# Minibinder against the A-factor biosynthesis hotdog domain-containing protein

The target is the A-factor biosynthesis hotdog domain-containing protein from Actinomycetes.

Target sequence: MTDHAVHPASAALGFEATVPPFAVNRRSAAEVFVTDAGRVAPDEFVVAMRVPRGHVLWSDQSGPWHDTVSTVEAFRQAFVLVRNKYLDVPRGTPSGVQRLDLAVEDLDAYRDDGVSPLDGVVQLRVTRPEGHGDTFEITGTYTVGSTLAMTLSFSSIMFPRESYEEIRAYQRSRRTAGTAPEVRPVDPASVGRRDPRNVVVGRTPSRPDRFPVVLDRSHPSFFDRDYDHVPGALLIEALRQSTLLTSANGGGAALTRAALDFTTFVELDAPVACSVSVARGASPDVVTASANVEQYGERVAGGTLELTAYP

Starting minibinder: MESLFAFIIRKIEKIKNIKNKEELKKVIREIIYEYFEENGLDEDKFDEIFDRELAYFLFLFKL

Predicted starting complex, target first:
């Protein structure tokens, strides 16, 4: 058990009612995890989270732990709320995650008892490094009860709406418009899922280390709001599922470490694929991988992952 | 008239061999200075605008 050092102000946070969906850039109430927040220093904040048990995506893991990737979404929602409420960023400001590093500090904190939602507190530090324009650096912890469950850091670049439109128009003008091919998803069990809707990769029979990505624009969580590009959460899940398929672990696994970069926006209208190389982990139940996401013959995201097998 | 972003794109597309962050930084600074002179803009805002545009172009060019 890892003892936590959460700010004492977190004791006053409530878990009974969510913030409105617009406060965290979501449309559906089912997608909102944030229940309360407070500012504890000029650049430090505490945010209460409840991940419900009936979530279409984040309650669909076949293993004994709550989905650890739901904590990445919790950090994203915490930052969006904080930037809008406390840091004078207008609601709806477009942004992109450029870099994400996470480590699960105590996987037992994610134990799913079959009846309780996942309640926790995100403690964030948010800074604007000098000379980096509209970029925020975010570091933080996620605590369940008294246990430090995850540490996470990420960088986020903000785009004023007009700049975003110009940048996106420029990017699209240099890319060939097309239709993403239909991808046959793999069996859910092979990637630790129960619902076939949550399978985001297929296979390439001639290329066993290459996994086309399923872009289901009707997915209620990945595409809960309008996106003009592939959401980062979908790419993370595709990397996790591709790593599972490469490692030949048919029982599923939790994401327990990642160091990822997202080098550009990934377009919805052209093929996307993951390529994975598995390395031996430090113990028999741990797999490490180096993985890339490719589009237009170029690397658009990737990095390293560590998966921990379900018991 | 022409936005700063469009101005930079137009000027930077005529320059070959921008290979790293330091070259891009130098080029972007000179182009933005030219834009400020052509449009009579307040130089008090220069550093803020430069930092912001540099971040966009580092993002775009994967540098």

Structures and effects on binding alike are computed, taken from how a structure prediction model rates each interface; none has been measured.

## Helix 3 beside Asp134 and Phe159

Trial 1 combines D51S + Y56R, both on the binder's helix 3. In the starting design, which is the first incumbent, Asp51 packs against the target's Gly131. Tyr56 hydrogen-bonds to the target's Asp134 and lies against Phe159, Ser163 and Ile167. With both mutations in place, the modelled interface deteriorates, and the incumbent stays. Ser51 still meets Gly131, while Arg56 forms a salt bridge with Asp134, hydrogen-bonds to Ser163 and packs on Phe159, Pro160 and Ile167. Elsewhere, binder Arg52 loses its packing on Asp134 and Leu60 its packing on Ile167. The new charge pairing probably doesn't repay the loss of the aromatic ring and these neighboring contacts, though the two mutations can't be judged separately.

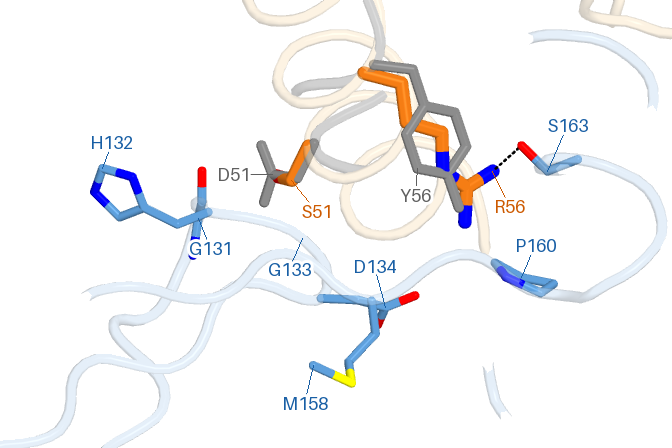
D51S + Y56R on the binder, with the old side chains in gray, the new ones in orange and target residues including Gly131, Asp134 and Ser163 in blue. In every panel, a dashed line is a polar contact in that particular model; a bond that most other predictions lack is treated as absent in the text.

Trial 2 returns to the incumbent and tests Y56F + L60F, again on helix 3. Tyr56 has the contacts just described; Leu60 packs on the target's Ile167, Tyr170 and Gln171. The pair is predicted to weaken binding severely, so the incumbent is unchanged. The model reaches no clear placement for the variant, which leaves no new contacts to read. Y56F removes the hydroxyl that bonds to Asp134, and L60F puts a bulkier ring where leucine sat. Either could plausibly hurt, and the trial doesn't say which does.

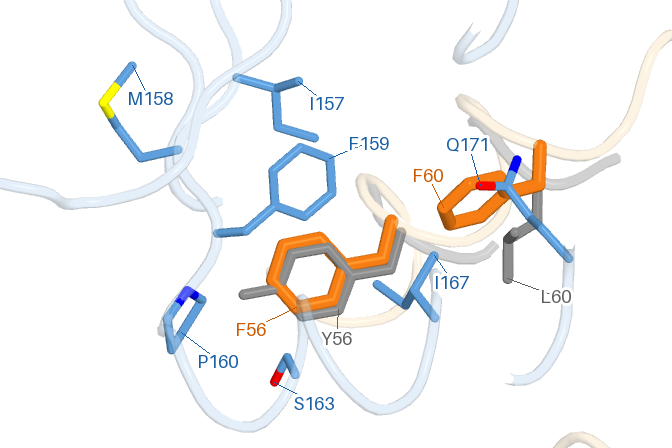
Y56F + L60F on the binder, near target residues Phe159, Ser163, Ile167 and Gln171.

## The C-terminal end beside Thr264 and Glu298

Trial 3 makes one change, K62N, in the loop that follows helix 3. Lys62 packs on the target's Thr264 and forms a salt bridge with Glu298. The mutation is predicted to be neutral, and the incumbent is kept. Asn62 still packs on Thr264, and its side chain hydrogen-bonds to Thr263, Glu298 and the backbone of Arg299. A likely reading is that this set of polar contacts offsets the lost charge pairing.

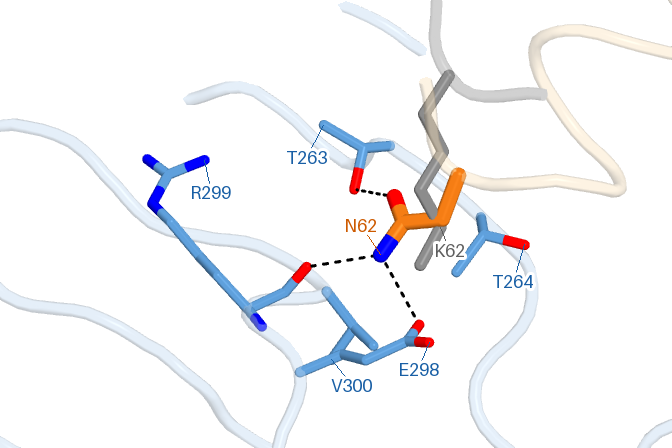
K62N on the binder, with target residues Thr263, Thr264, Glu298 and Arg299.

Trial 4 pairs that same K62N with F59I, still starting from the original design. Phe59, on helix 3, packs on the target's Phe159, Thr264 and Phe265. Together the two mutations are predicted to strengthen binding, by a plain margin, and this design becomes the incumbent. Ile59 keeps all three of the old contacts and adds Ile157, and its backbone hydrogen-bonds to Thr264. Asn62 makes the same contacts as in trial 3, and binder Phe61 now packs on the target's Arg174. Since K62N alone is neutral, the gain points to F59I or to its combination with Asn62; the smaller, branched isoleucine may simply fit this nonpolar patch better.

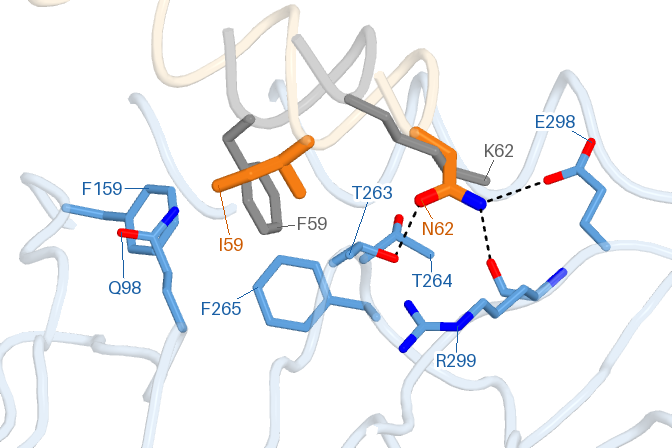
F59I + K62N on the binder, with target residues Phe159, Thr264, Phe265 and Glu298.

Trial 5 takes the new incumbent and applies I12E + N62F. Ile12, on helix 1, has no steady contact with the target, whereas Asn62 holds the hydrogen bonds to Thr263, Glu298 and the Arg299 backbone. This combination is predicted to be deleterious, and the incumbent remains. Glu12 does gain a hydrogen bond to the target's Tyr170 and a salt bridge with Arg174. Phe62, however, only packs on Thr264 and Glu298, and Phe61 loses its contact with Arg174. The nonpolar ring can't replace asparagine's hydrogen bonds, which is one probable cause, but the effect of I12E isn't isolated.

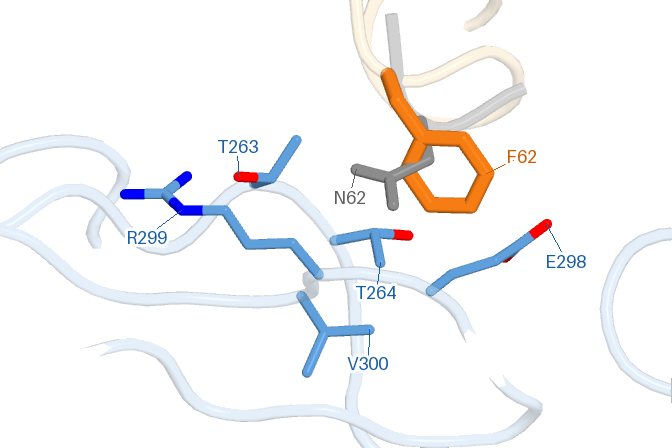
N62F on the binder, with target residues Thr263, Thr264, Glu298 and Arg299.

## Helix 3 between Phe265 and Tyr170

Trial 6 changes two neighbors on helix 3, I59L + L60R. Ile59 packs on the target's Ile157, Phe159, Thr264 and Phe265, and Leu60 on Ile167, Tyr170 and Gln171. The modelled interface deteriorates sharply, and the incumbent stands. No dependable pose emerges, so the new side chains have no contacts to compare. L60R places a positive charge where a nonpolar side chain packed, a plausible source of trouble, but I59L may contribute too.

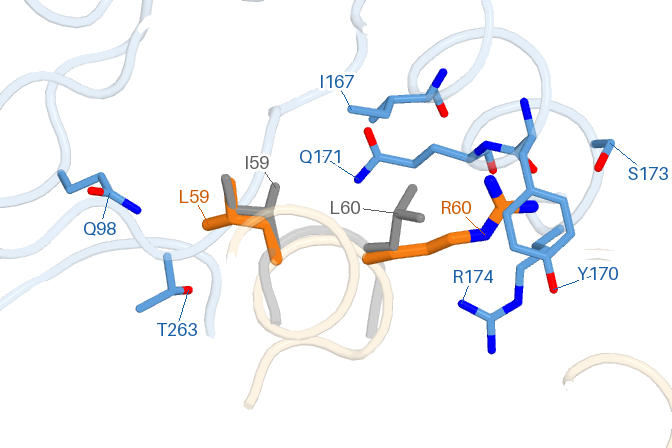
I59L + L60R on the binder, laid onto the earlier design's pose, with target residues Ile167, Tyr170, Gln171 and Thr263.

Trial 7 tests I12L + L60A, one mutation on helix 1 and one on helix 3. Ile12 has no steady contact, and Leu60 touches Ile167, Tyr170 and Gln171. The model sees little difference from the incumbent, which is therefore retained. Leu12 now packs on Tyr170, while the small Ala60 keeps only Ile167. Binder Phe57 also picks up Ile167, and Tyr56 gains a hydrogen bond to the target's Met158 backbone but loses its packing on Ile167. Contacts gained and lost may roughly cancel, so the result doesn't show that L60A is harmless by itself.

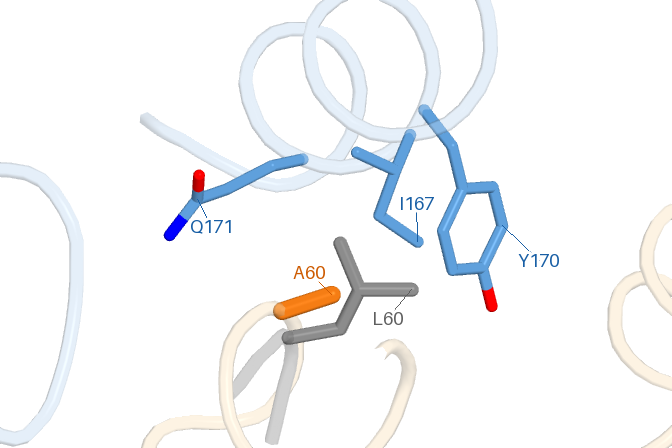
L60A on the binder, with target residues Ile167, Tyr170 and Gln171.

## Arg52 and Tyr56 on helix 3

Trial 8 is R52Y alone. Arg52 packs on the target's Asp134 and forms a salt bridge with it. The mutation is predicted to be strongly deleterious, and the incumbent holds. Tyr52 packs on Gly133 and Asp134, but the salt bridge is gone, as is a hydrogen bond from binder Ser3 to the target's Glu166. Tyrosine carries no positive charge to pair with Asp134, which probably accounts for much of the loss.

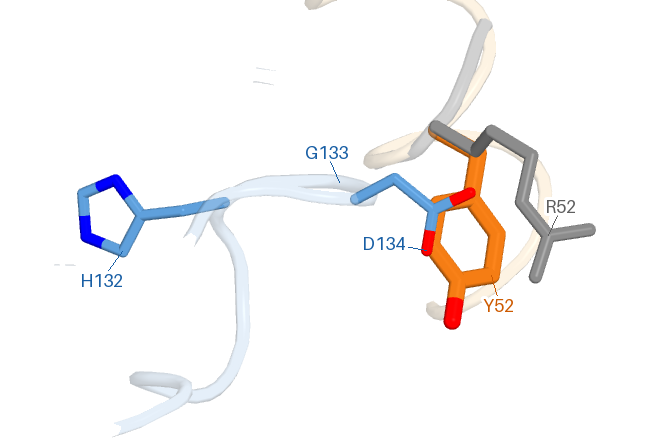
R52Y on the binder, with target residues His132, Gly133 and Asp134.

Trial 9 returns to position 56 with Y56E. In the incumbent, Tyr56 packs on the target's Ile157, Phe159, Ser163 and Ile167. The single mutation is predicted to weaken binding by a large amount, and the incumbent is not replaced. The variant has no reliable modelled pose. Glutamate gives up the aromatic ring and sets a negative charge among largely nonpolar residues, with Asp134 close by, so a poor match is the likely explanation.

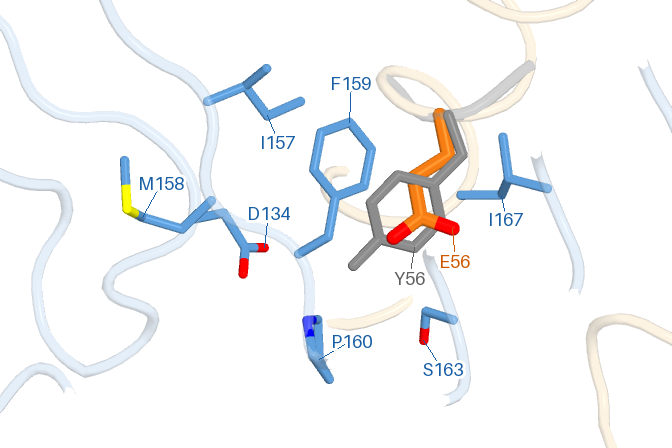
Y56E on the binder, laid onto the earlier design's pose, with target residues Asp134, Phe159, Ser163 and Ile167.

## Phe5 on helix 1

Trial 10 moves to helix 1 with F5R. Phe5 packs on the target's Glu166 and Ile167. Here too the modelled interface deteriorates greatly, and the incumbent stays. The model can't place the variant with confidence. Arginine could in principle pair with Glu166, yet any such attraction evidently doesn't rescue the design; losing the nonpolar ring beside Ile167 is the probable reason.

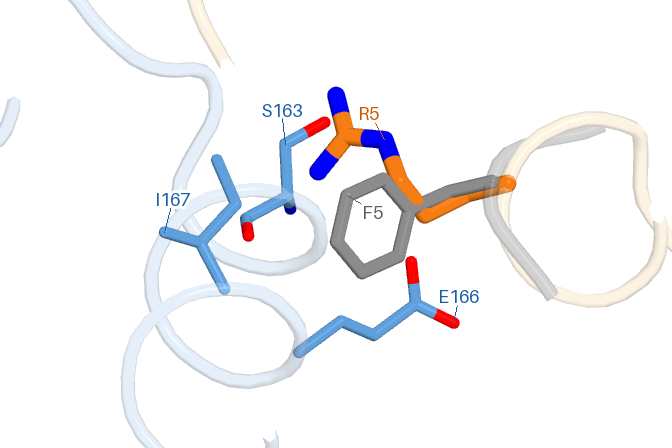
F5R on the binder, laid onto the earlier design's pose, with target residues Ser163, Glu166 and Ile167.

## Positions 60 and 61 beside Tyr170 and Arg174

Trial 11 makes the subtle swap L60I on helix 3. Leu60 packs on Ile167, Tyr170 and Gln171. The mutation is predicted to be beneficial, a plain improvement, and the design carrying it becomes the incumbent. Ile60 touches the same three target residues. Phe57 gains packing on Tyr170, while Ser3 loses its hydrogen bond to Glu166. The listed contacts don't really explain the gain; a better fit of the branched side chain is possible but unproven.

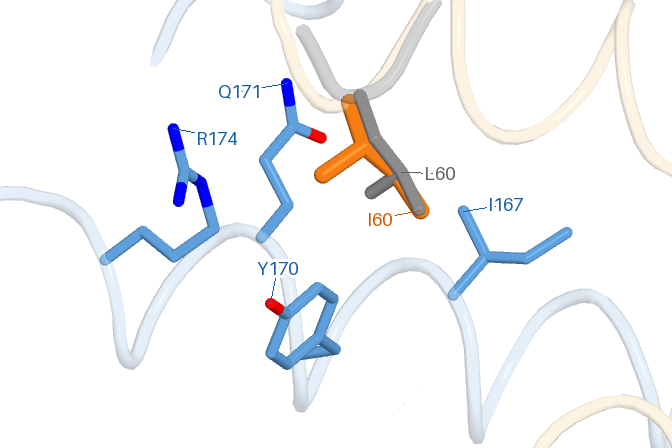
L60I on the binder, with target residues Ile167, Tyr170, Gln171 and Arg174.

Trial 12 applies I60F + F61D to this new incumbent. Ile60 has the three contacts above, and Phe61 packs on the target's Arg174. Binding is predicted to weaken drastically, and the incumbent is kept. With no trustworthy pose, there are no replacement contacts to describe. Asp61 would carry a charge opposite to Arg174's, but that doesn't save the pair. Extra bulk at 60 and the lost ring at 61 are both credible causes, and they remain entangled.

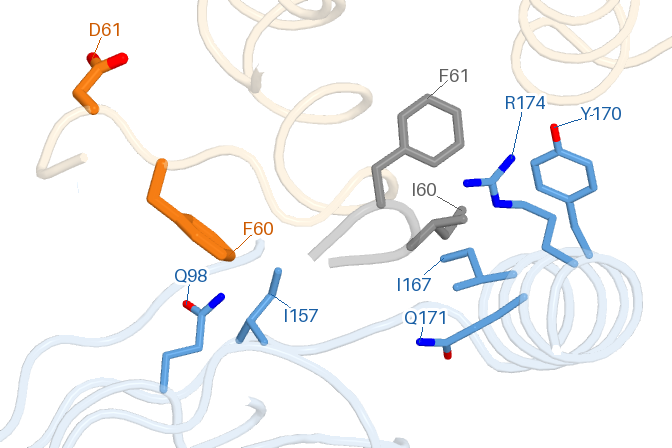
I60F + F61D on the binder, laid onto the earlier design's pose, with target residues Ile167, Tyr170, Gln171 and Arg174.

Trial 13 examines position 61 alone, with F61L. Phe61 packs on Arg174. The substitution is predicted to be deleterious, though less severely than the previous pair, and the incumbent remains. Leu61 still packs on Arg174, so the list of contacts doesn't show the difference. Leucine lacks the broad aromatic face that phenylalanine can offer to arginine, which may be why.

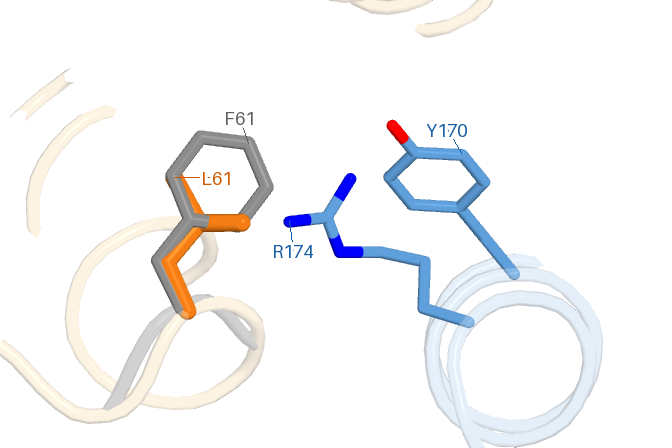
F61L on the binder, with target residues Tyr170 and Arg174.

## Ile9 and Lys14 on helix 1

Trial 14 trims a helix 1 side chain with I9A. Ile9 packs on the target's Tyr170. The modelled interface suffers a large loss, leaving the incumbent in place, and the variant's pose is too uncertain to yield contacts. Alanine is much smaller, so it probably leaves Tyr170 poorly covered.

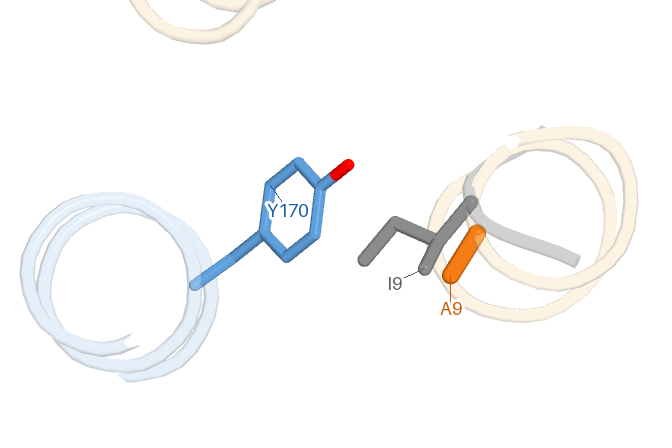
I9A on the binder, laid onto the earlier design's pose, with target residue Tyr170.

Trial 15 repeats I9A and adds K14E, also on helix 1. Ile9 packs on Tyr170 as before, and Lys14 has no steady target contact. This pair is likewise predicted to be highly deleterious, and the incumbent stands. Again the pose is unresolved. The result is consistent with the loss seen for I9A alone, and K14E offers no visible rescue; its own effect is unknown.

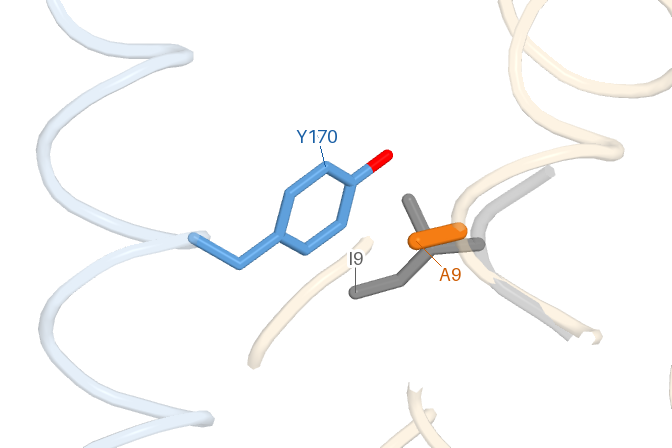
I9A, from the trial that also carries K14E, laid onto the earlier design's pose with target residue Tyr170.

## Positions 51 and 60 on helix 3

Trial 16 joins D51K + I60A. Asp51 has only a marginal contact with the target's His132, while Ile60 packs on Ile167, Tyr170 and Gln171. The two together are predicted to weaken binding substantially, so the incumbent is retained. Lys51 makes only slight contact with Glu130 and His132. Ala60 keeps Ile167 and Tyr170 but loses Gln171, and binder Glu13 loses both its hydrogen bond to Tyr170 and its packing there. Alanine's smaller nonpolar surface is a likely contributor, although D51K isn't tested separately.

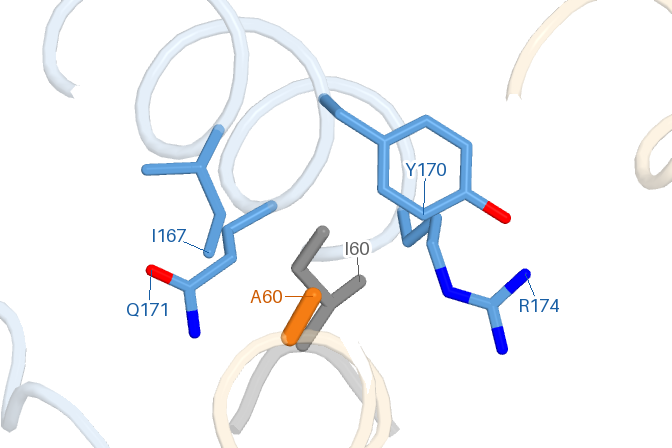
I60A on the binder, with target residues Ile167, Tyr170, Gln171 and Arg174.

## The best design

The best design is the incumbent from trial 11, which carries F59I + K62N + L60I. Its predicted improvement over the start is large, and its interface is modelled with confidence.

Final minibinder: MESLFAFIIRKIEKIKNIKNKEELKKVIREIIYEYFEENGLDEDKFDEIFDRELAYFLIIFNL

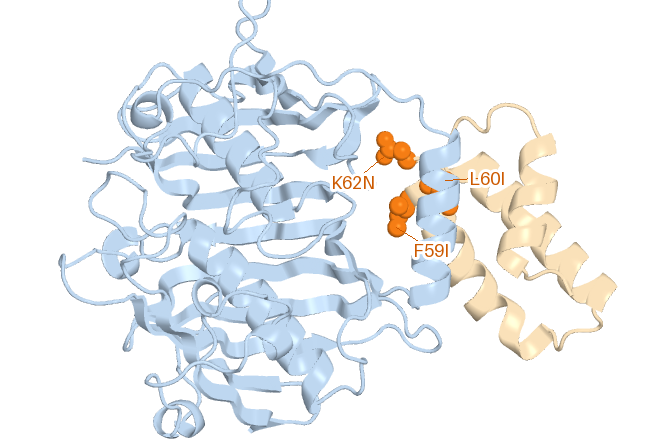
The whole final complex, with the target in pale blue, the binder in pale orange and the side chains that differ from the start as orange spheres.

## What this target wants from a binder

The predictions favor a mostly nonpolar binder surface with a few well-placed polar groups. On helix 1, Phe5 covers Glu166 and Ile167, and Ile9 covers Tyr170. Arginine at 5 and alanine at 9 are both predicted to cost a great deal.

On helix 3, position 56 favors tyrosine: glutamate fails alone, while arginine and phenylalanine fail only in company with other mutations. Arg52 is best kept for its positive charge near Asp134. Position 59 appears to suit isoleucine, although that gain was seen together with K62N. At 60, isoleucine is favored over leucine in a direct comparison. Arginine, phenylalanine and alanine there were tried only in pairs, and alanine's results were mixed. Position 61 favors phenylalanine against Arg174 over leucine.

In the final loop, position 62 accepts lysine or asparagine about equally in the original design, both able to make polar contacts with Glu298. Phenylalanine is a doubtful choice there, since it was tested only alongside I12E. Overall, the predictions advise against placing charge in the nonpolar patches or shrinking the side chains that cover Tyr170, and against assuming that a new salt bridge will make up for lost packing.